Target, a serine/threonine protein kinase from Shimazuella: MPCNFKSKGRIKISIESDPLKRSTISNELSTIKLEKKVDSQEVTVLHIPGTFQIIGVGTDAVVVQHETEPTFVYKIYVDQAVHKCEVEYSIYEQLKDCKTYAVCYEKGPNFLKLSYEKGPTLYQCLEQGVEINPEVIEEVEAAREYARQKGLNPRDIHLGNVIFQDGHAKIIDVSEYRKSGNDNRWEHLVEGYHMFYSYIKGMKIPTFLIETVKKLYKQEEDIARFFTRLRDLLTF

Starting design, an 80-residue minibinder: MRLEDIDFFSDEFDRAFSEFFDEHGDELRELKRQTGISPRLLFTLMAKDKPVAEGYLGRFSPEVRRRAYRLYREFADRFE

The site lay at the C-terminal end of the target sequence. Two helices presented a largely hydrophobic surface, including F208, L209, T212, V213, L216 and L233, flanked by the M203–P206 loop and the terminal F236. The binder met it with three helices and neighbouring loops. All structures and changes in binding described here were computed, and none was measured.

## L45I

In the binder's second helix, L45 rested against the target's P206 and F208. Mutating it to isoleucine gave a predicted gain, and this mutant became the baseline.

I45 touched only P206, while the binder's F8 lost its hold on L209, T212 and L233. Isoleucine kept the position hydrophobic, but these thinner contacts did not explain the gain.

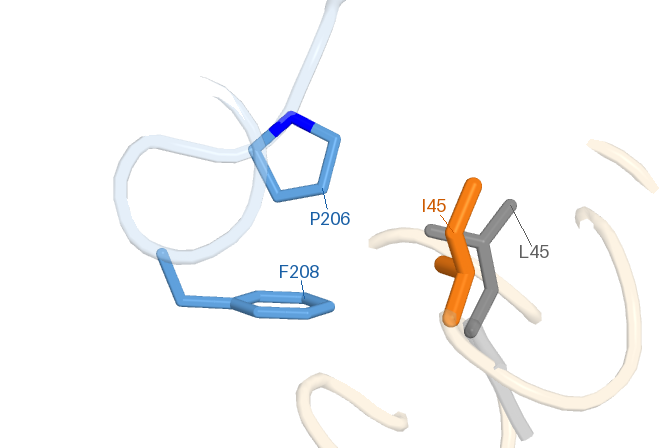
L45I beside P206 and F208, with the old side chain gray, the new one orange and target residues blue. These views use one predicted model apiece and draw its polar contacts as dashes; the discussion ignores those that don't recur across predictions.

## R40T

R40, also in the second helix, lay against the target's L233. With threonine there, the mutant came out far behind in the prediction.

T40 still touched L233 and added hydrogen bonds to the backbone of F236. However, the binder's D14 now sat near the target's D232. Removing a positive charge beside two acids may have cost more than the new bonds returned.

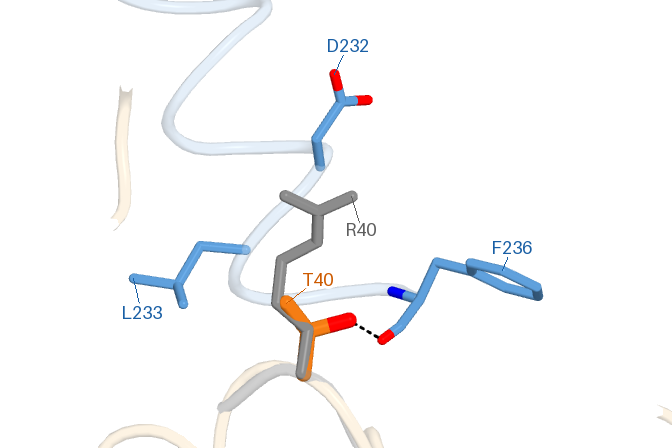
R40T with the target's D232, L233 and F236.

## F8P

By now F8, in the binder's opening loop, had no consistent contact with the target. F8P was predicted to stabilize the complex and was carried forward.

P8 settled against T212, and the binder's R29, K32 and P39 all reached F236. Proline restricts backbone motion, so it may have steadied the loop holding its neighbour F9.

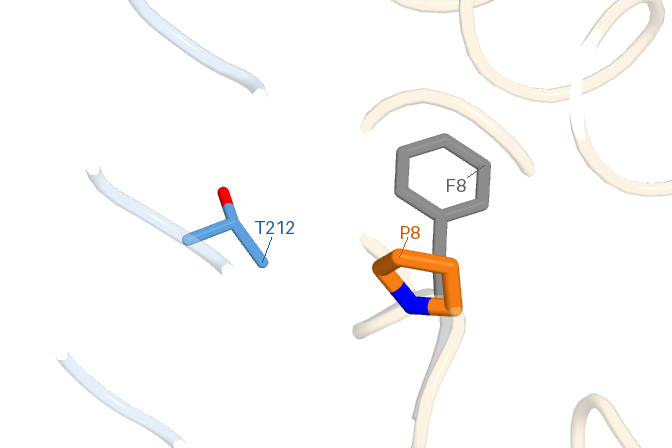
F8P next to the target's T212.

## F9W and K32R

The binder's F9 nestled among T212, V213, L216, R229, L230 and L233, with a backbone hydrogen bond to R229. K32, in the first helix, bonded to the backbone of T235 and touched F236. Together, F9W and K32R brought a large predicted loss.

The mutant could not be placed reliably on the target. Tryptophan may have been too bulky for the pocket, though this pair alone could not assign blame.

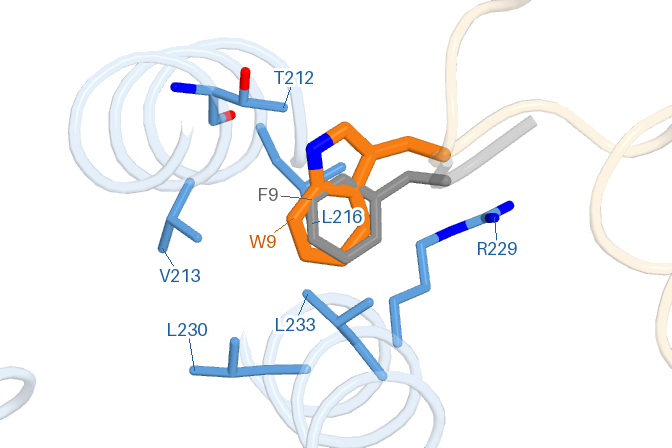
F9W, laid onto the earlier design's pose, among the target's T212, V213, L216, R229, L230 and L233.

## F17Y and K32R

Next, K32R was paired with a mutation of F17, a first-helix residue that leaned on the target's F236. This mutant came out ahead in the prediction and became the baseline.

Y17 kept the ring contact and added a hydrogen bond to the backbone of F236, a plausible benefit of its hydroxyl. R32 still bonded to T235, although it, R29 and P39 drew back from F236. Neither mutation could take sole credit, but arginine's acceptance here pointed to W9 as the previous mutant's problem.

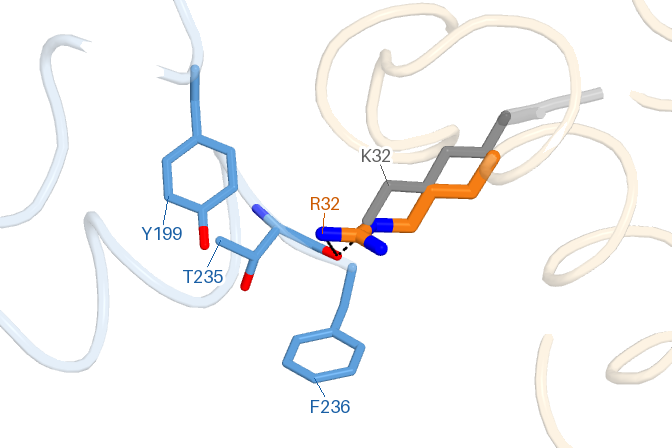
K32R near the target's Y199, T235 and F236.

## Y17L

Y17L replaced the tyrosine that both touched and hydrogen-bonded to the target's F236. It was expected to reduce affinity sharply.

No dependable binding arrangement emerged. Leucine has neither ring nor hydroxyl, and since phenylalanine had served here earlier, the ring was probably the greater loss.

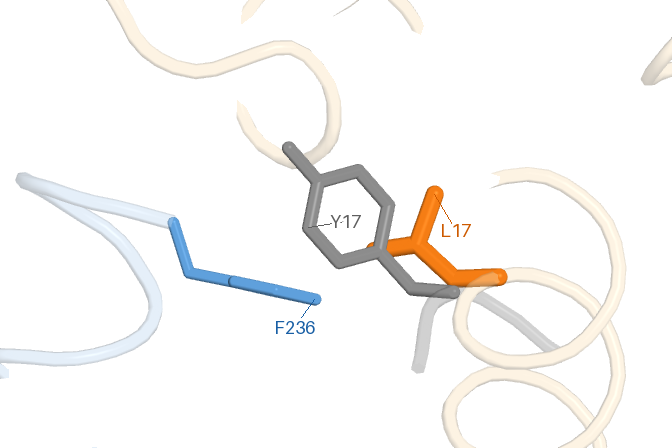
Y17L beside the target's F236.

## L41Q

From the binder's second helix, L41 pressed against the target's L233. Glutamine in its place was predicted to destabilize the complex severely.

Q41 touched L209 instead, and the binder's R40 lost a hydrogen bond to the backbone of D232. A polar amide was probably ill suited to such greasy surroundings.

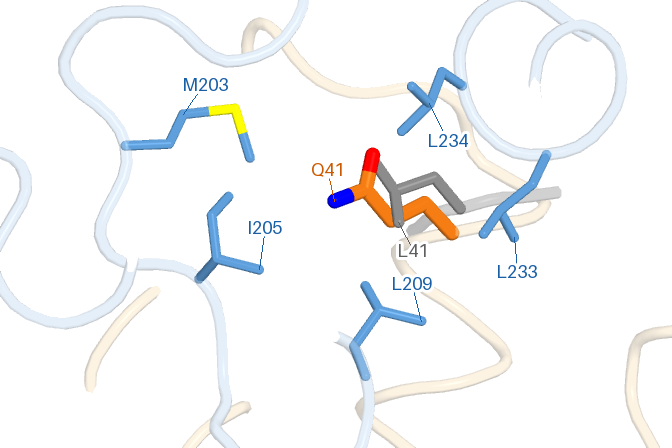
L41Q among the target's M203, I205, L209, L233 and L234.

## P39Y and I45T

This mutant changed two second-helix residues: P39, which grazed the target's F236, and I45, which touched P206. P39Y with I45T fell far behind in the prediction.

Y39 gained contact and a backbone hydrogen bond with F236, and T45 still met P206. Yet the binder's R40 lost its bond to D232, and L41 left L233. Either the bulk at 39 or the polarity at 45 could have unsettled the helix.

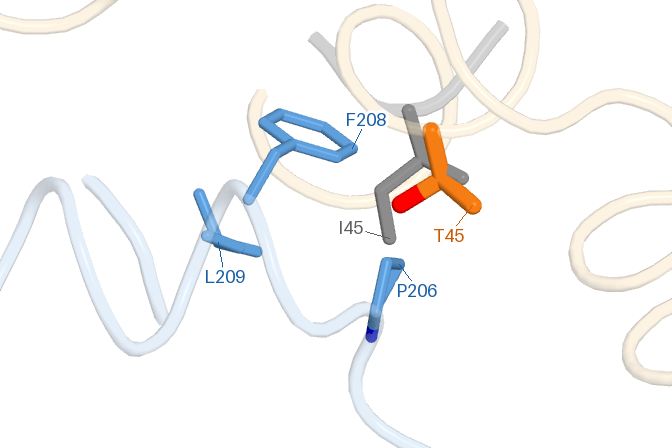
I45T with the target's P206, F208 and L209.

## F21Y, T44V and V52N

These mutations spanned all three binder helices. F21 skimmed the target's F236, T44 rested on F208, and V52 on P206. The prediction was essentially unchanged, so the baseline stayed.

Y21 remained marginal, V44 kept F208, and N52 exchanged P206 for a hydrogen bond to the backbone of K204. The mutations may each have been neutral, or their effects may have cancelled.

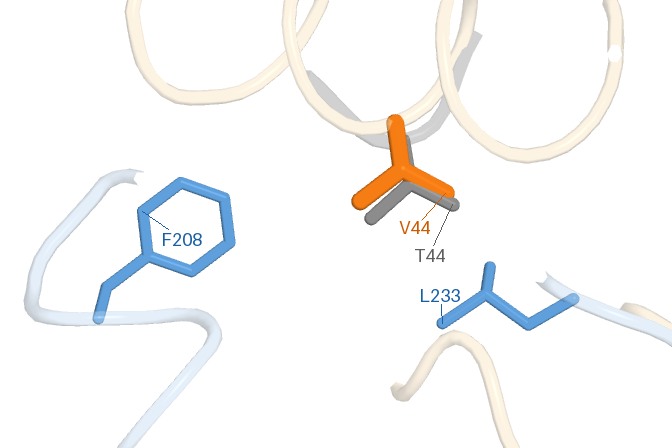
T44V beside the target's F208 and L233.

## R40H

In the current baseline, the binder's R40 bonded to the backbone of D232 and lay along D232, L233 and F236. A large predicted loss followed R40H.

H40 preserved the hydrogen bond but otherwise touched only L233. The binder's D14 was no longer close to D232, so that repulsion could not explain both mutants at position 40. More likely, both histidine and threonine lacked arginine's reach and dependable positive charge.

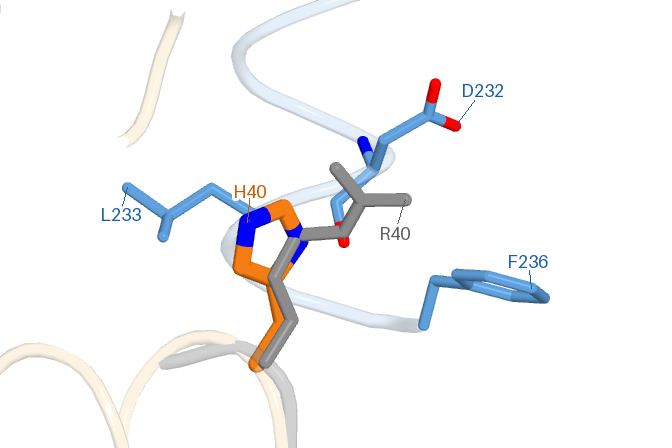
R40H with the target's D232, L233 and F236.

## Y17F, R32K and I45L

This mutant restored three starting residues. In the baseline, Y17 and R32 bonded to the backbones of the target's F236 and T235, and I45 touched P206. The reversal came out behind in the prediction.

F17 kept its ring against F236 without the hydrogen bond, while K32 and L45 retained the T235 and P206 contacts. The binder's L41 slipped off L233. Several added contacts with F236 apparently failed to compensate, supporting the earlier mutations as a group.

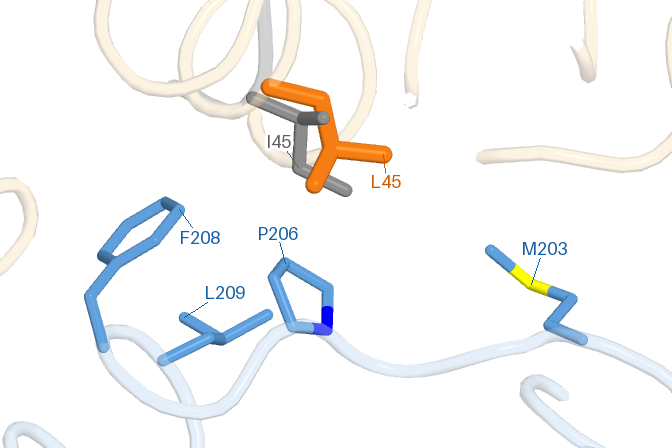
I45L among the target's M203, P206, F208 and L209.

## F9L and R32Y

The binder's F9 still filled its pocket, and R32 bonded to the backbone of T235. Combining F9L with R32Y was expected to reduce affinity greatly.

L9 kept most pocket contacts and its backbone hydrogen bond, but no longer lay against R229. Y32 touched T235 without bonding to it. An underfilled pocket, the lost bond at 32, or both could have been responsible.

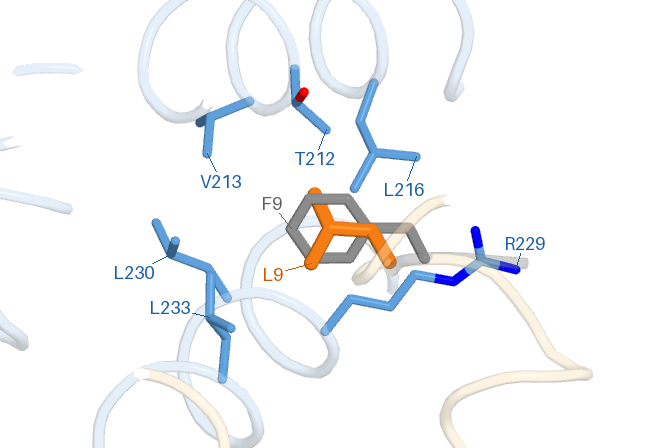
F9L among the target's T212, V213, L216, R229, L230 and L233.

## F21L

F21, in the binder's first helix, only brushed the target's F236. Changing it to leucine produced a predicted loss.

L21 actually made firmer contact with F236, so the contacts offered no explanation. Perhaps an aromatic ring here supported the binder's own fold.

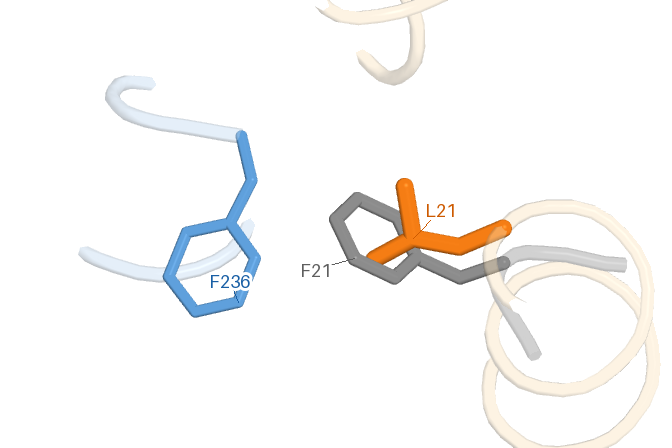
F21L beside the target's F236.

## F9K and R32L

Another mutant altered the binder's F9, in the pocket around V213 and L216, and R32, bonded to T235. F9K with R32L was predicted to destabilize the complex greatly.

Its position on the target was left uncertain. Lysine would have brought charge into a hydrophobic pocket beside R229, while leucine's side chain could not hydrogen-bond to T235. Both were plausible costs.

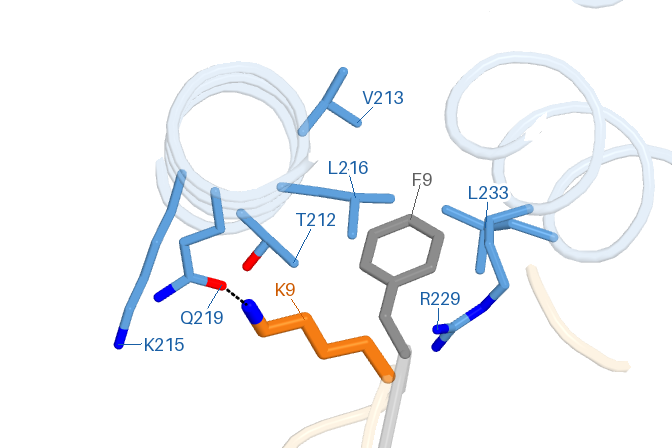
F9K with the target's T212, V213, K215, L216, Q219, R229 and L233.

## F21Y, V52H and Y56L

F21Y returned with two third-helix mutations. F21 skimmed the target's F236, V52 touched P206, and Y56 lay against M203 while bonding to the backbone of K204. The combination was expected to enhance affinity and became the baseline.

H52 now supplied the bond to K204 and spread across K204, I205 and P206. L56 retained M203, and Y21 stayed peripheral. Histidine may have suited this loop by combining asparagine's hydrogen bond with valine's packing, although its contribution was not isolated.

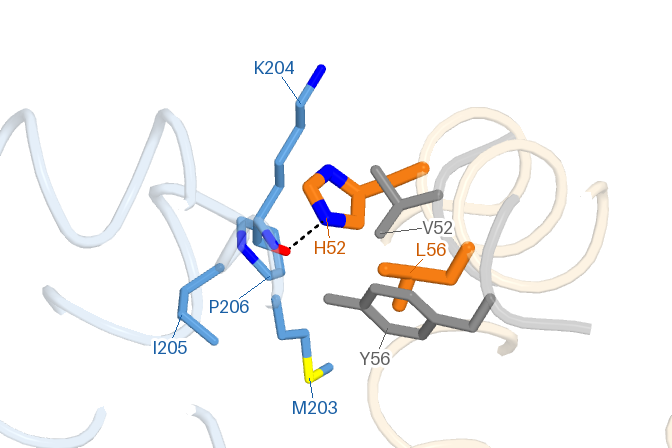
V52H and Y56L along the target's M203, K204, I205 and P206.

## P39R, R40Y and K48E

In the binder's second helix, P39 grazed the target's F236, R40 engaged D232 and L233, and K48 lay against F208. The mutant carrying P39R, R40Y and K48E finished far behind in the prediction.

No trustworthy complex was obtained. Losing R40 fitted the earlier results, but removing the proline or reversing the charge at 48 may also have mattered.

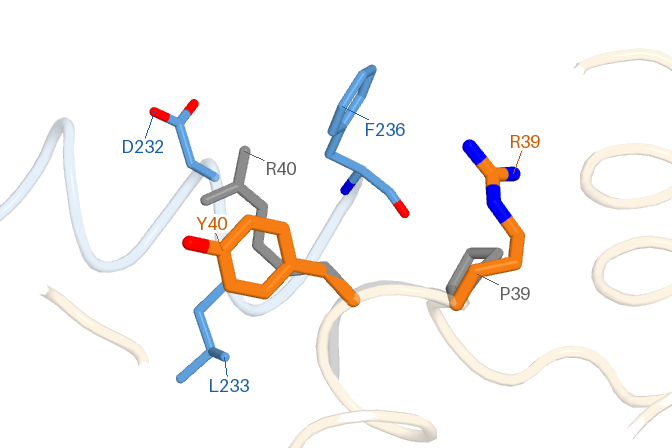
R40Y and P39R near the target's D232, L233 and F236.

## The overall best

The best design carried F8P, F17Y, F21Y, K32R, L45I, V52H and Y56L. It came out far ahead of the start in the prediction, with a confidently modelled interface.

Final design: MRLEDIDPFSDEFDRAYSEFYDEHGDELRELRRQTGISPRLLFTIMAKDKPHAEGLLGRFSPEVRRRAYRLYREFADRFE

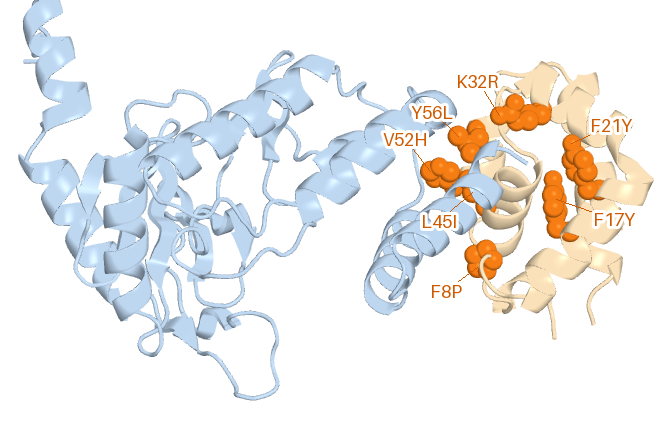
The final complex, with the target pale blue, the binder pale orange and side chains that differ from the start as orange spheres.

## What this target wanted

The predictions favored phenylalanine at binder position 9, filling the pocket around V213 and L216, with proline before it. Along the second helix, they favored arginine at 40 beside the target's D232, leucine at 41 against L233, and isoleucine at 45 against P206, while T44 and K48 covered F208.

At the edges, the preferred side chains combined packing with hydrogen bonds to the target's backbone: Y17 to F236, R32 to T235, and H52 to K204, with L56 covering M203. These arrived in combinations, so their individual worth remained uncertain.

The predictions argued against replacing R40, making 41 polar, or trading the rings at 17 and 21 for leucine. Larger, smaller or charged residues at 9 also fared poorly, though always alongside a mutation at 32. Extra contacts, especially with F236, did not by themselves bring a predicted gain.